Scientist: A phenylalanine sits midway along a strand of our target, a DUF7684 domain-containing protein from Paludibacterium paludis, and a 72-residue minibinder pairs its first strand with the backbone there.

The target is MYRSNISVFSPTEPCSTAGLKKPFAVLLDTRDPLWADSTFLNQKVAELLDMGCRYYVCFGPQSEFVHDQIDDVILNRACEESVLTTFHDDEAITDVVNFFRVVAMSGMVGGLLLADDQKSWLGKL

The starting binder is QIDRAKSRSPDGHRFQLRIVPPGADGILRIIIDIAPDANASREQAEDFARRITRAYRELGVNVRVELNWLEQ

In silico complex, binder last:
């Protein structure tokens, strides 16, 4: 039995240093206003897609907007493999973490959390 | 525990999901709740269910996707 791990990075750190093998899932803390910047969003999502991220879980009040922008990136790249996306705009952190571990990481080698406010996630992963 | 999520079909329709994690049978159950005031046709909901099913099966996950047409 293999233990699934969640790596924690800031949104501005290069994801390649996470050492993740594909496929993996990502949890995005979209409370960070950086996710409203389309240049940043497009570049980060393209990076994650290239690394083999197959599941994008968006958390926070703007998560629907970010989710829809991610769908546009996926569509424009005509990805051969299916990519899943969800948004969670009215849930507690503990609820979205449970969804991430049990549902989004199912079938994945690992998981990644991108969050600027890492303290709010401390002890909940 | 039953998890919840929201997503959007390629046609732009918003869906709410209830997810039952795999038990001893290893089957992940996804229930798509469709409200009576939702702006989605039966065909759109069925297509969304097929896309979810395909995505999970590509990952080797045993999944069952069920449409639940809510009454007001």
């Amino acid at each position: 039995m293999y233990r699934s791990n969640i790596s924690v990075f800031s949104p501005t750190e290069p994801c390649s240093t996470a050492g993740l093998k594909k496929p993996f899932a990502v949890l995005l803390d979209t409370r960070d206003p950086l996710w409203a910047d389309s240049t940043f969003l497009n570049q980060k999502v393209a990076e994650l897609l290239d690394m083999g991220c197959r599941y994008y879980v968006c958390f926070g009040p703007q998560s629907e907007f970010v989710h829809d922008q991610i769908d546009d990136v996926i569509l424009n790249r005509a990805c051969e493999e299916s990519v899943l996306t969800t948004f969670h705009d009215d849930e507690a952190i503990t609820d979205v973490v449970n969804f991430f571990r049990v549902v989004a990481m199912s079938g994945m080698v690992g998981g990644l959390l991108l969050a600027d406010d890492q303290k709010s996630w401390l002890g909940k992963l | 525990q039953i998890d919840r999520a929201k997503s959007r079909s390629p046609d732009g329709h918003r869906f709410q999901l209830r997810i039952v994690p795999p038990g001893a049978d290893g089957i992940l159950r996804i229930i798509i709740d469709i409200a009576p005031d939702a702006n989605a046709s039966r065909e759109q909901a069925e297509d969304f269910a097929r896309r979810i099913t395909r995505a999970y099966r590509e990952l080797g996950v045993n999944v069952r996707v069920e449409l639940n047409w809510l009454e007001q």

Colleague: That is target F87. Every structure and outcome here is computed, with no measured affinity behind it. Each candidate carries swaps in the binder and is compared with the parent, the best design so far.

Scientist: What about S7A+L28I+A55N? Binder S7 hydrogen-bonds to the backbone of target T85, L28 grazes target V103, and A55, on the helix, rests against target L84.

Colleague: It ranks far worse. N55 gains a hydrogen bond to target R54, but alanine cannot keep serine's bond. That loss may loosen the strand, though no swap is isolated.

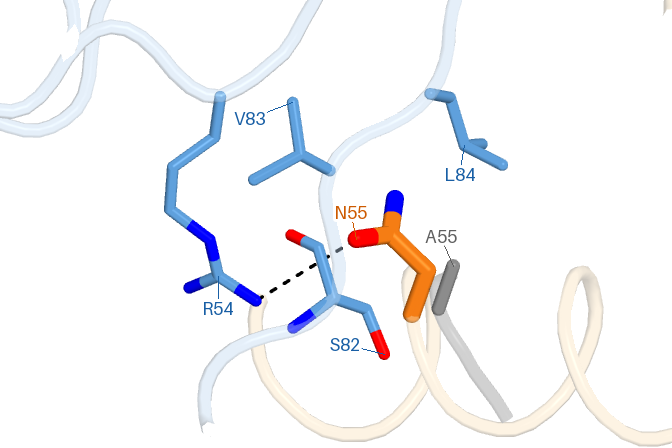
A55N beside target R54, S82 and L84, with the old side chain gray, the new orange and the target's residues blue. Throughout, dashed lines are the polar contacts of just the one model drawn; some don't hold up in repeat predictions, and the text doesn't count them.

Scientist: And R14T+A55I? Besides changing that alanine, it replaces a second-strand arginine that covers target F87 and forms salt bridges with target E64 and D89.

Colleague: The predicted effect is negative. I55 touches more of the target, but T14 hardly reaches it, and the lost charge pairs plausibly outweigh the added packing.

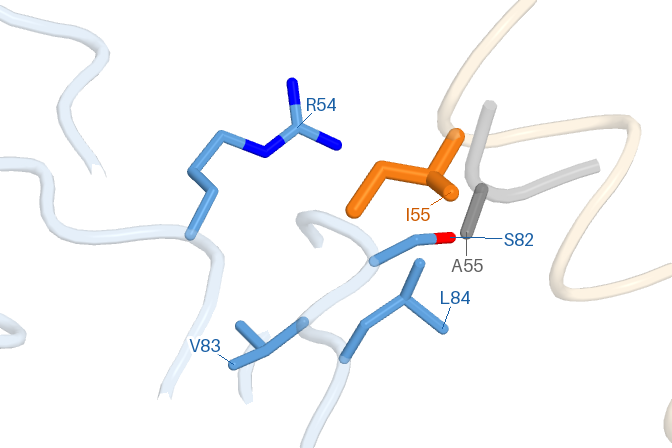
A55I among target R54, S82, V83 and L84.

Scientist: In Q1Y+D3I+A55T, Q1 has no steady partner, while D3 hydrogen-bonds to target N98 and lies against target F99 and V103. What happens?

Colleague: It is predicted to diminish binding. I3 keeps nonpolar contacts and Y1 adds little. T55 meets target S82, whose hydrogen bonds with binder E58 vanish, perhaps through crowding.

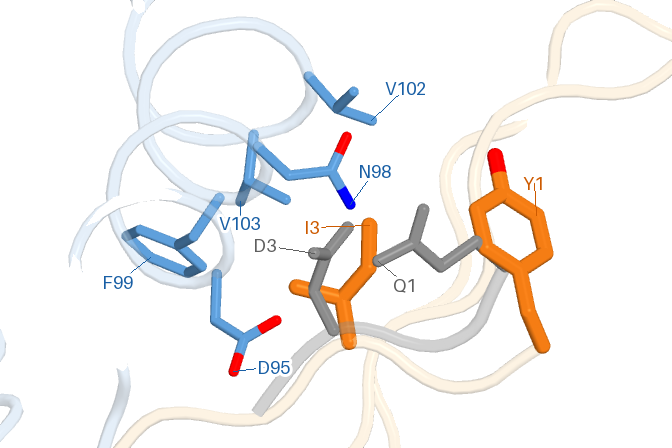
Q1Y+D3I near target N98, F99, V102 and V103.

Scientist: Take A5V+R8E+E58F. A5 sits against target T86 and F99, R8 pairs with target E64 and D68, and E58 bonds to target R54 and S82.

Colleague: That is computed to be strongly unfavorable, with no reliable placement of the binder. Repulsion between E8 and the target's acids is a reasonable guess.

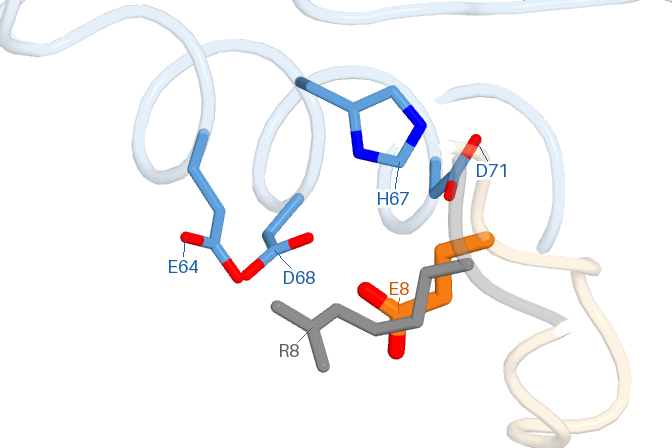
R8E with target E64, H67, D68 and D71.

Scientist: How does D3L+K6W+V61Q fare? D3 bonds to target N98, K6 pairs backbones with target F87 and charges with target D89 and D90, and V61 touches target S106.

Colleague: Its rank is essentially unchanged. W6 keeps the backbone bond without the salt bridges. L3 reaches target V102 and Q61 hydrogen-bonds to target S106, so gains may offset losses.

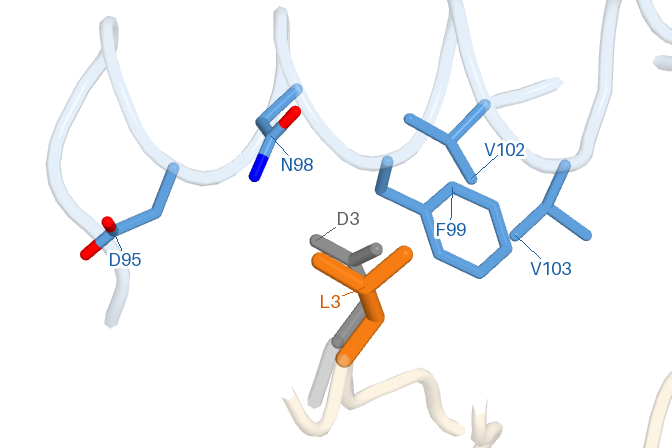
D3L beside target N98, F99 and V102.

Scientist: A5G+K6D+R54Q changes two residues lying along the target's strand, plus binder R54, which only brushes target S82.

Colleague: It ranks worse. Glycine gives up alanine's packing, and D6, though still backbone-paired, brings negative charge toward target D89 and D90. Either could contribute.

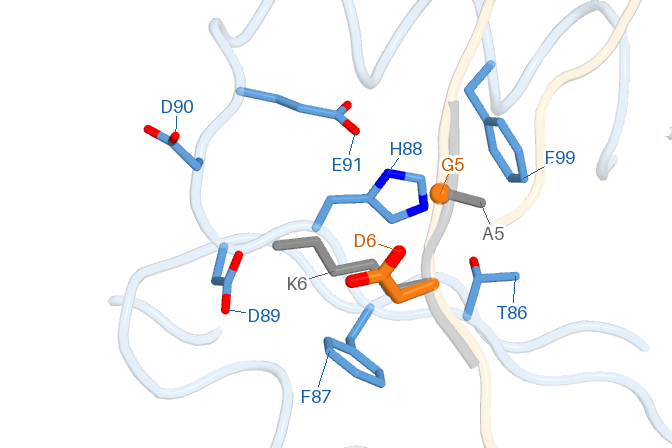
A5G+K6D near target F87, D89, D90 and F99.

Scientist: What of D3Y+P10R+E58R? D3 bonds to target N98, loop residue P10 has no lasting contact, and E58 pairs with target R54.

Colleague: This is predicted to boost binding and becomes the parent. Y3 spreads over target N98, F99, V102 and V103, while R10 pairs with target E80 and E81. R58 merely touches target S82, but binder R54 gains a salt bridge to target E81. Aromatic packing and charge matching may both help.

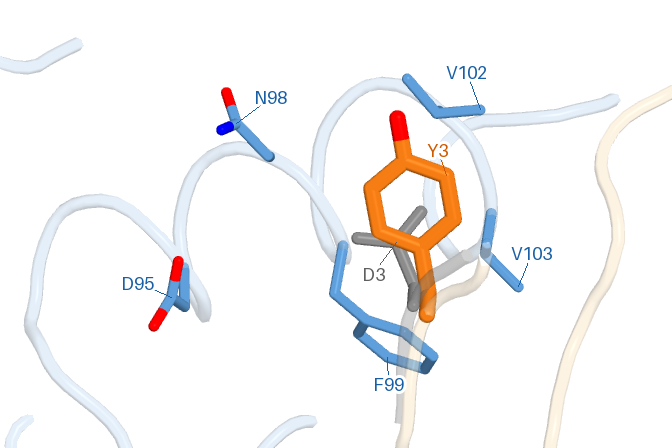
D3Y against target N98, F99, V102 and V103.

Scientist: From that parent, A5P+R10P alters the alanine on target T86 and F99 and the arginine by target E80 and E81.

Colleague: The candidate ranks worse. P10 touches target L75 but forms no salt bridges. P5 packs as alanine does, yet binder R4 loses its backbone hydrogen bond to target H88, possibly because proline strains the strand.

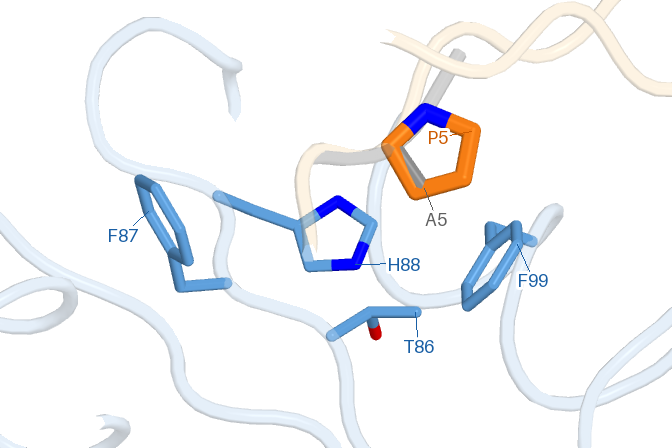
A5P beside target T86, H88 and F99.

Scientist: And K6V+R8L+R14H? Between them, the old residues pair with target E64, D68, D89 and D90.

Colleague: The predicted effect is sharply negative. V6 keeps the backbone bond, L8 lies against target D68 and D71, and H14 hydrogen-bonds to target E64 and D68. Neutral contacts seem poor replacements for salt bridges on this acidic surface.

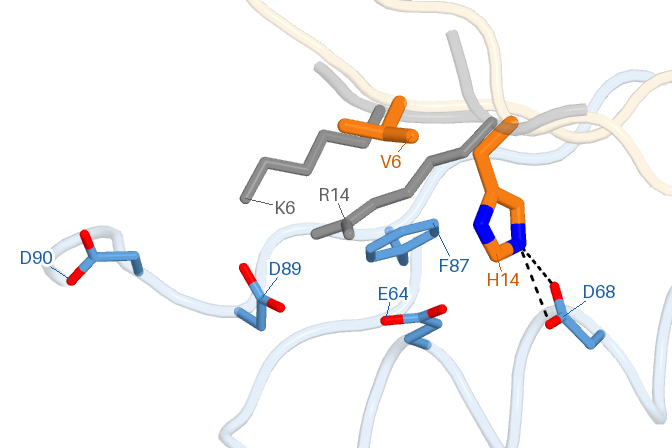
K6V+R14H near target E64, D68, F87 and D89.

Scientist: R8H+R10N+R14W replaces arginines that engage target E64, D68, E80 and E81. How does it compare?

Colleague: It ranks far worse. H8 hydrogen-bonds to target E64 and D68, N10 touches target E80, and W14 rests on target F87. Contact persists, so the missing positive charge is the likely cause.

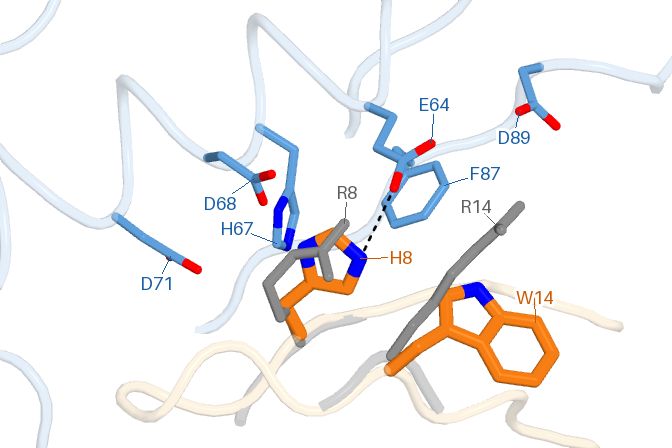
R8H+R14W with target E64, H67, D68 and F87.

Scientist: Consider R8E+Y56H+V61E. R8 faces target E64 and D68, Y56 hydrogen-bonds to target Y55 and touches target L84, and V61 meets target S106.

Colleague: Binding is predicted to diminish greatly. H56 keeps the packing without the hydrogen bond, and E61 bonds to target S106. E8 sits close to target D68, which probably repels it.

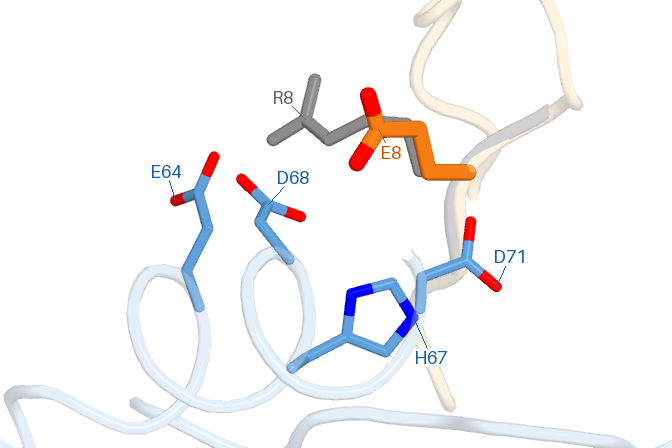
R8E beside target E64 and D68.

Scientist: What about R8H+R51Q, where R8 holds those salt bridges and helix residue R51 just skims target E81?

Colleague: That is computed to be unfavorable. H8 again makes hydrogen bonds instead, and binder R54 loses its pairing with target E81. Histidine, shorter and mostly neutral, appears an incomplete substitute, though R51Q may share the cost.

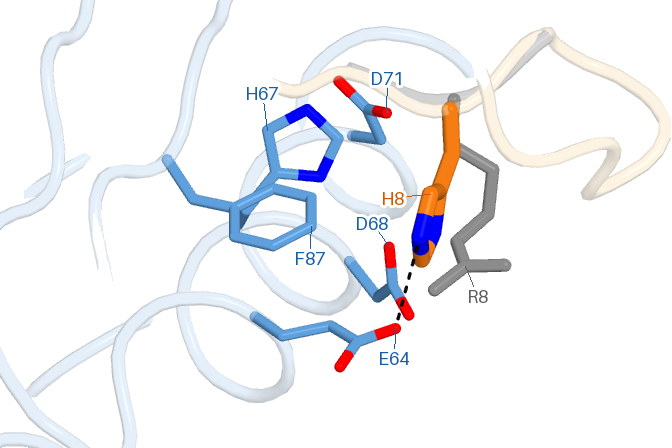
R8H among target E64, H67, D68 and F87.

Scientist: In I2V+R10P+R14E, I2 has no regular partner, R10 pairs with target E80 and E81, and R14 with target E64.

Colleague: Here the predicted effect is negative. V2 stays unengaged, P10 touches target L75, and E14 still covers target F87 but approaches target E64. Lost attraction and added repulsion could explain it.

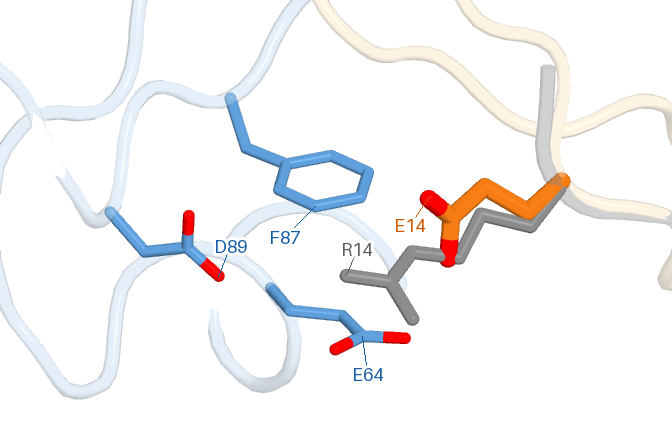
R14E near target E64, F87 and D89.

Scientist: And A5S+K6R+R51A? A5 contacts target T86 and F99, K6 pairs with target D89 and D90, and R51 grazes target E81.

Colleague: It ranks far worse. S5 packs similarly, R6 keeps the salt bridge to target D89 only, and A51 has no steady contact. Binder R4 loses its bond to target H88. Serine may suit the spot poorly, but these modest changes don't fully explain the drop.

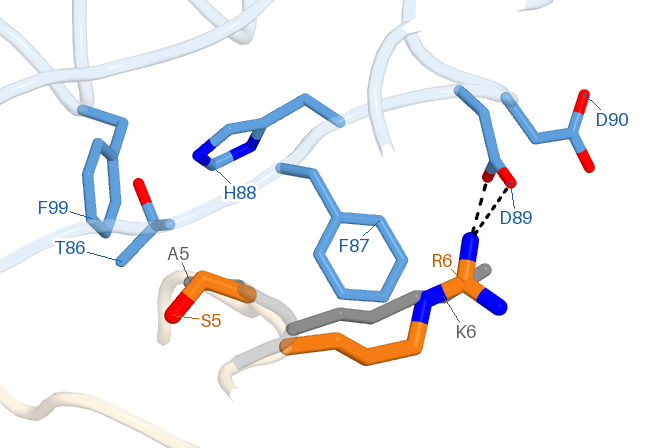
A5S+K6R by target T86, D89, D90 and F99.

Scientist: Y3S+A5S+S7A changes the first-strand residues that cover target F99 and bond to target T85. What follows?

Colleague: It is computed to be unfavorable, and the binder shifts. S3 bonds to target E91 and S5 to target H67 and T85, while K6 loses its backbone pairing with target F87. The old side chains probably help hold the strand in place.

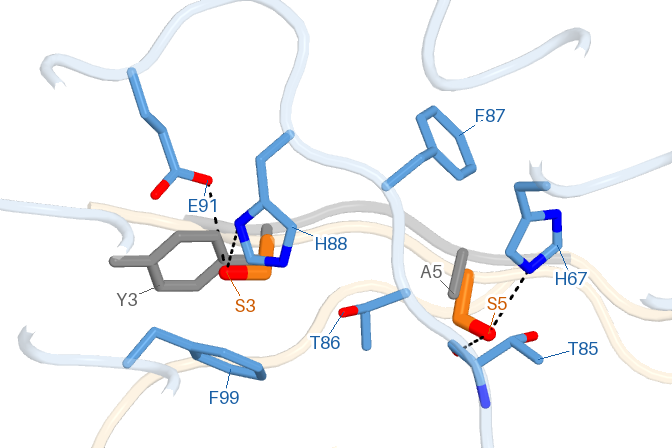
Y3S+A5S near target H67, T85, E91 and F99, with the old binder laid onto the new pose.

Scientist: How about L28Q+D47R, on the third strand and the helix? Neither old residue consistently touches the target in this parent.

Colleague: It ranks better and becomes the parent. Q28 only brushes target V103, and R47 finds no steady partner, so contacts don't explain the gain. A more positive binder might suit this acidic site.

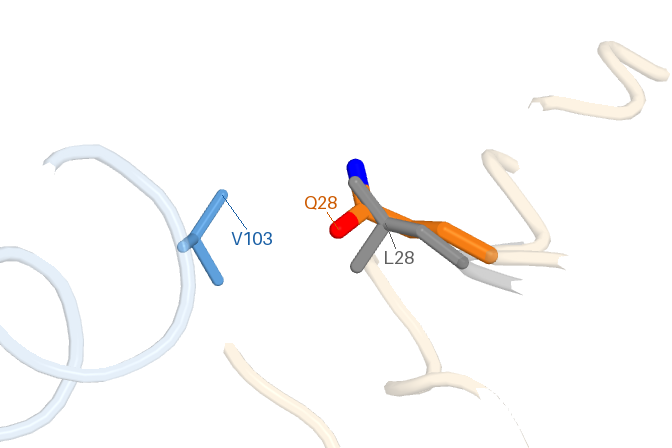
L28Q beside target V103.

Scientist: Y3R+A5V+K6M replaces the tyrosine and alanine on target F99 and the lysine paired with target D89 and D90.

Colleague: It is predicted to diminish binding severely, and no dependable arrangement emerges. Both candidates containing A5V lose their placement, which hints at crowding, but both carry other substantial swaps.

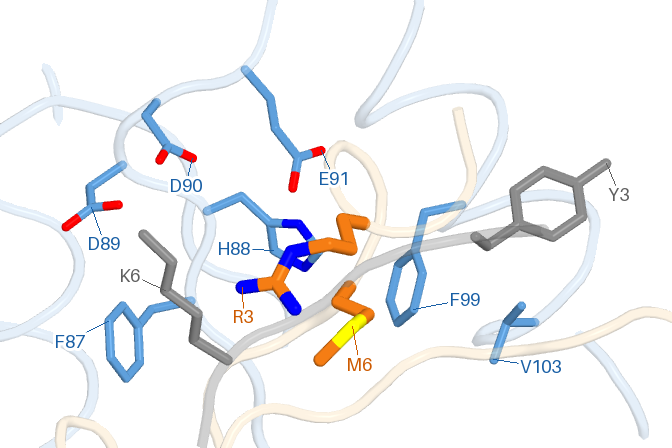
Y3R+K6M near target F87, D89 and F99, with the candidate laid onto the parent's pose.

Scientist: What does K6V+R8D do, given that K6 pairs with target D89 and D90, and R8 with target E64 and D68?

Colleague: The computed result is very unfavorable, with the binder's position too uncertain to read contacts. Presumably, removing both positive charges and aiming an acid at acids costs too much.

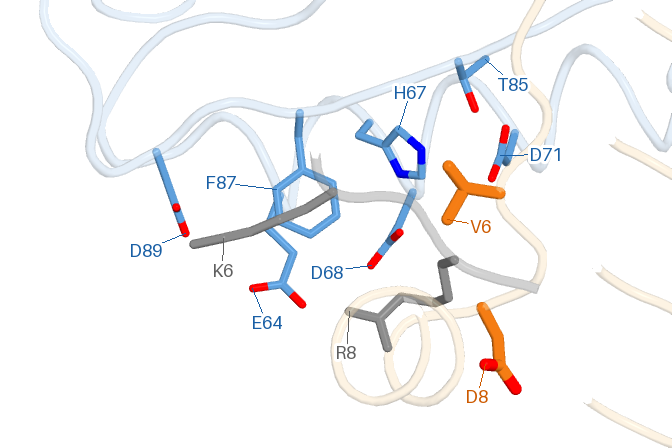
K6V+R8D near target E64, D68 and D89, with the candidate laid onto the parent's pose.

Scientist: And Y3F+Y56F? Y3 covers the patch around target F99, and Y56 hydrogen-bonds to target Y55.

Colleague: It ranks about level, so the parent stays. Both rings keep their packing, although F56 cannot make that hydrogen bond. The rings seem to matter more than the hydroxyls.

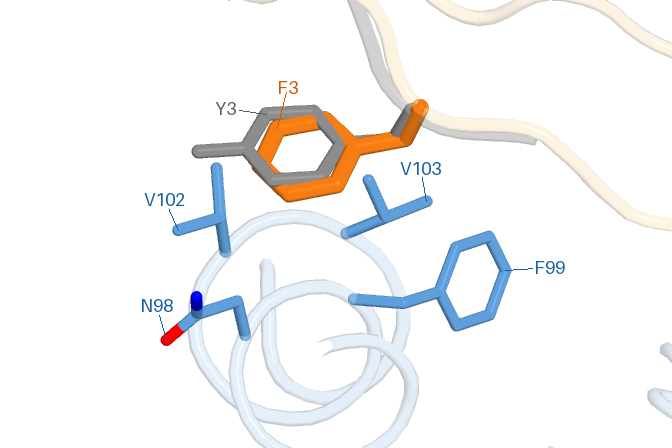
Y3F against target N98, F99, V102 and V103.

Scientist: Which design is best overall?

Colleague: The one carrying D3Y+P10R+E58R and L28Q+D47R, which ranks far better than the start and has a confidently predicted interface.

Its sequence is QIYRAKSRSRDGHRFQLRIVPPGADGIQRIIIDIAPDANASREQAERFARRITRAYRRLGVNVRVELNWLEQ

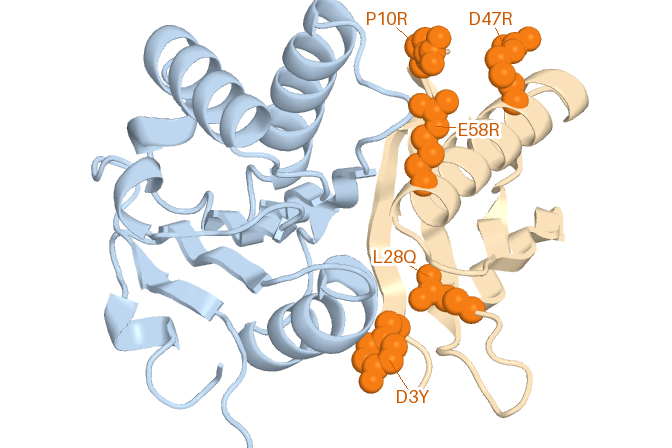
The final complex, with the target pale blue, the binder pale orange and side chains that differ from the start as orange spheres.

Scientist: So what does this target want from a binder?

Colleague: The predictions favor a strand paired with target F87 and surrounded by positive charge: binder R8 and R14 toward target E64 and D68, K6 toward target D89 and D90, and R10 and binder R54 toward target E80 and E81. Position 6 has some latitude, since one candidate with tryptophan there holds its rank.

They also favor an aromatic ring at binder position 3 over target F99, V102 and V103, another at 56 against target Y55 and L84, alanines at 5 and 55, and serine at 7 for the backbone of target T85. They argue against acids at 6, 8 or 14, neutral replacements for the interface arginines, and changes to those alanines. Because the swaps come in groups, each single-position preference remains an inference.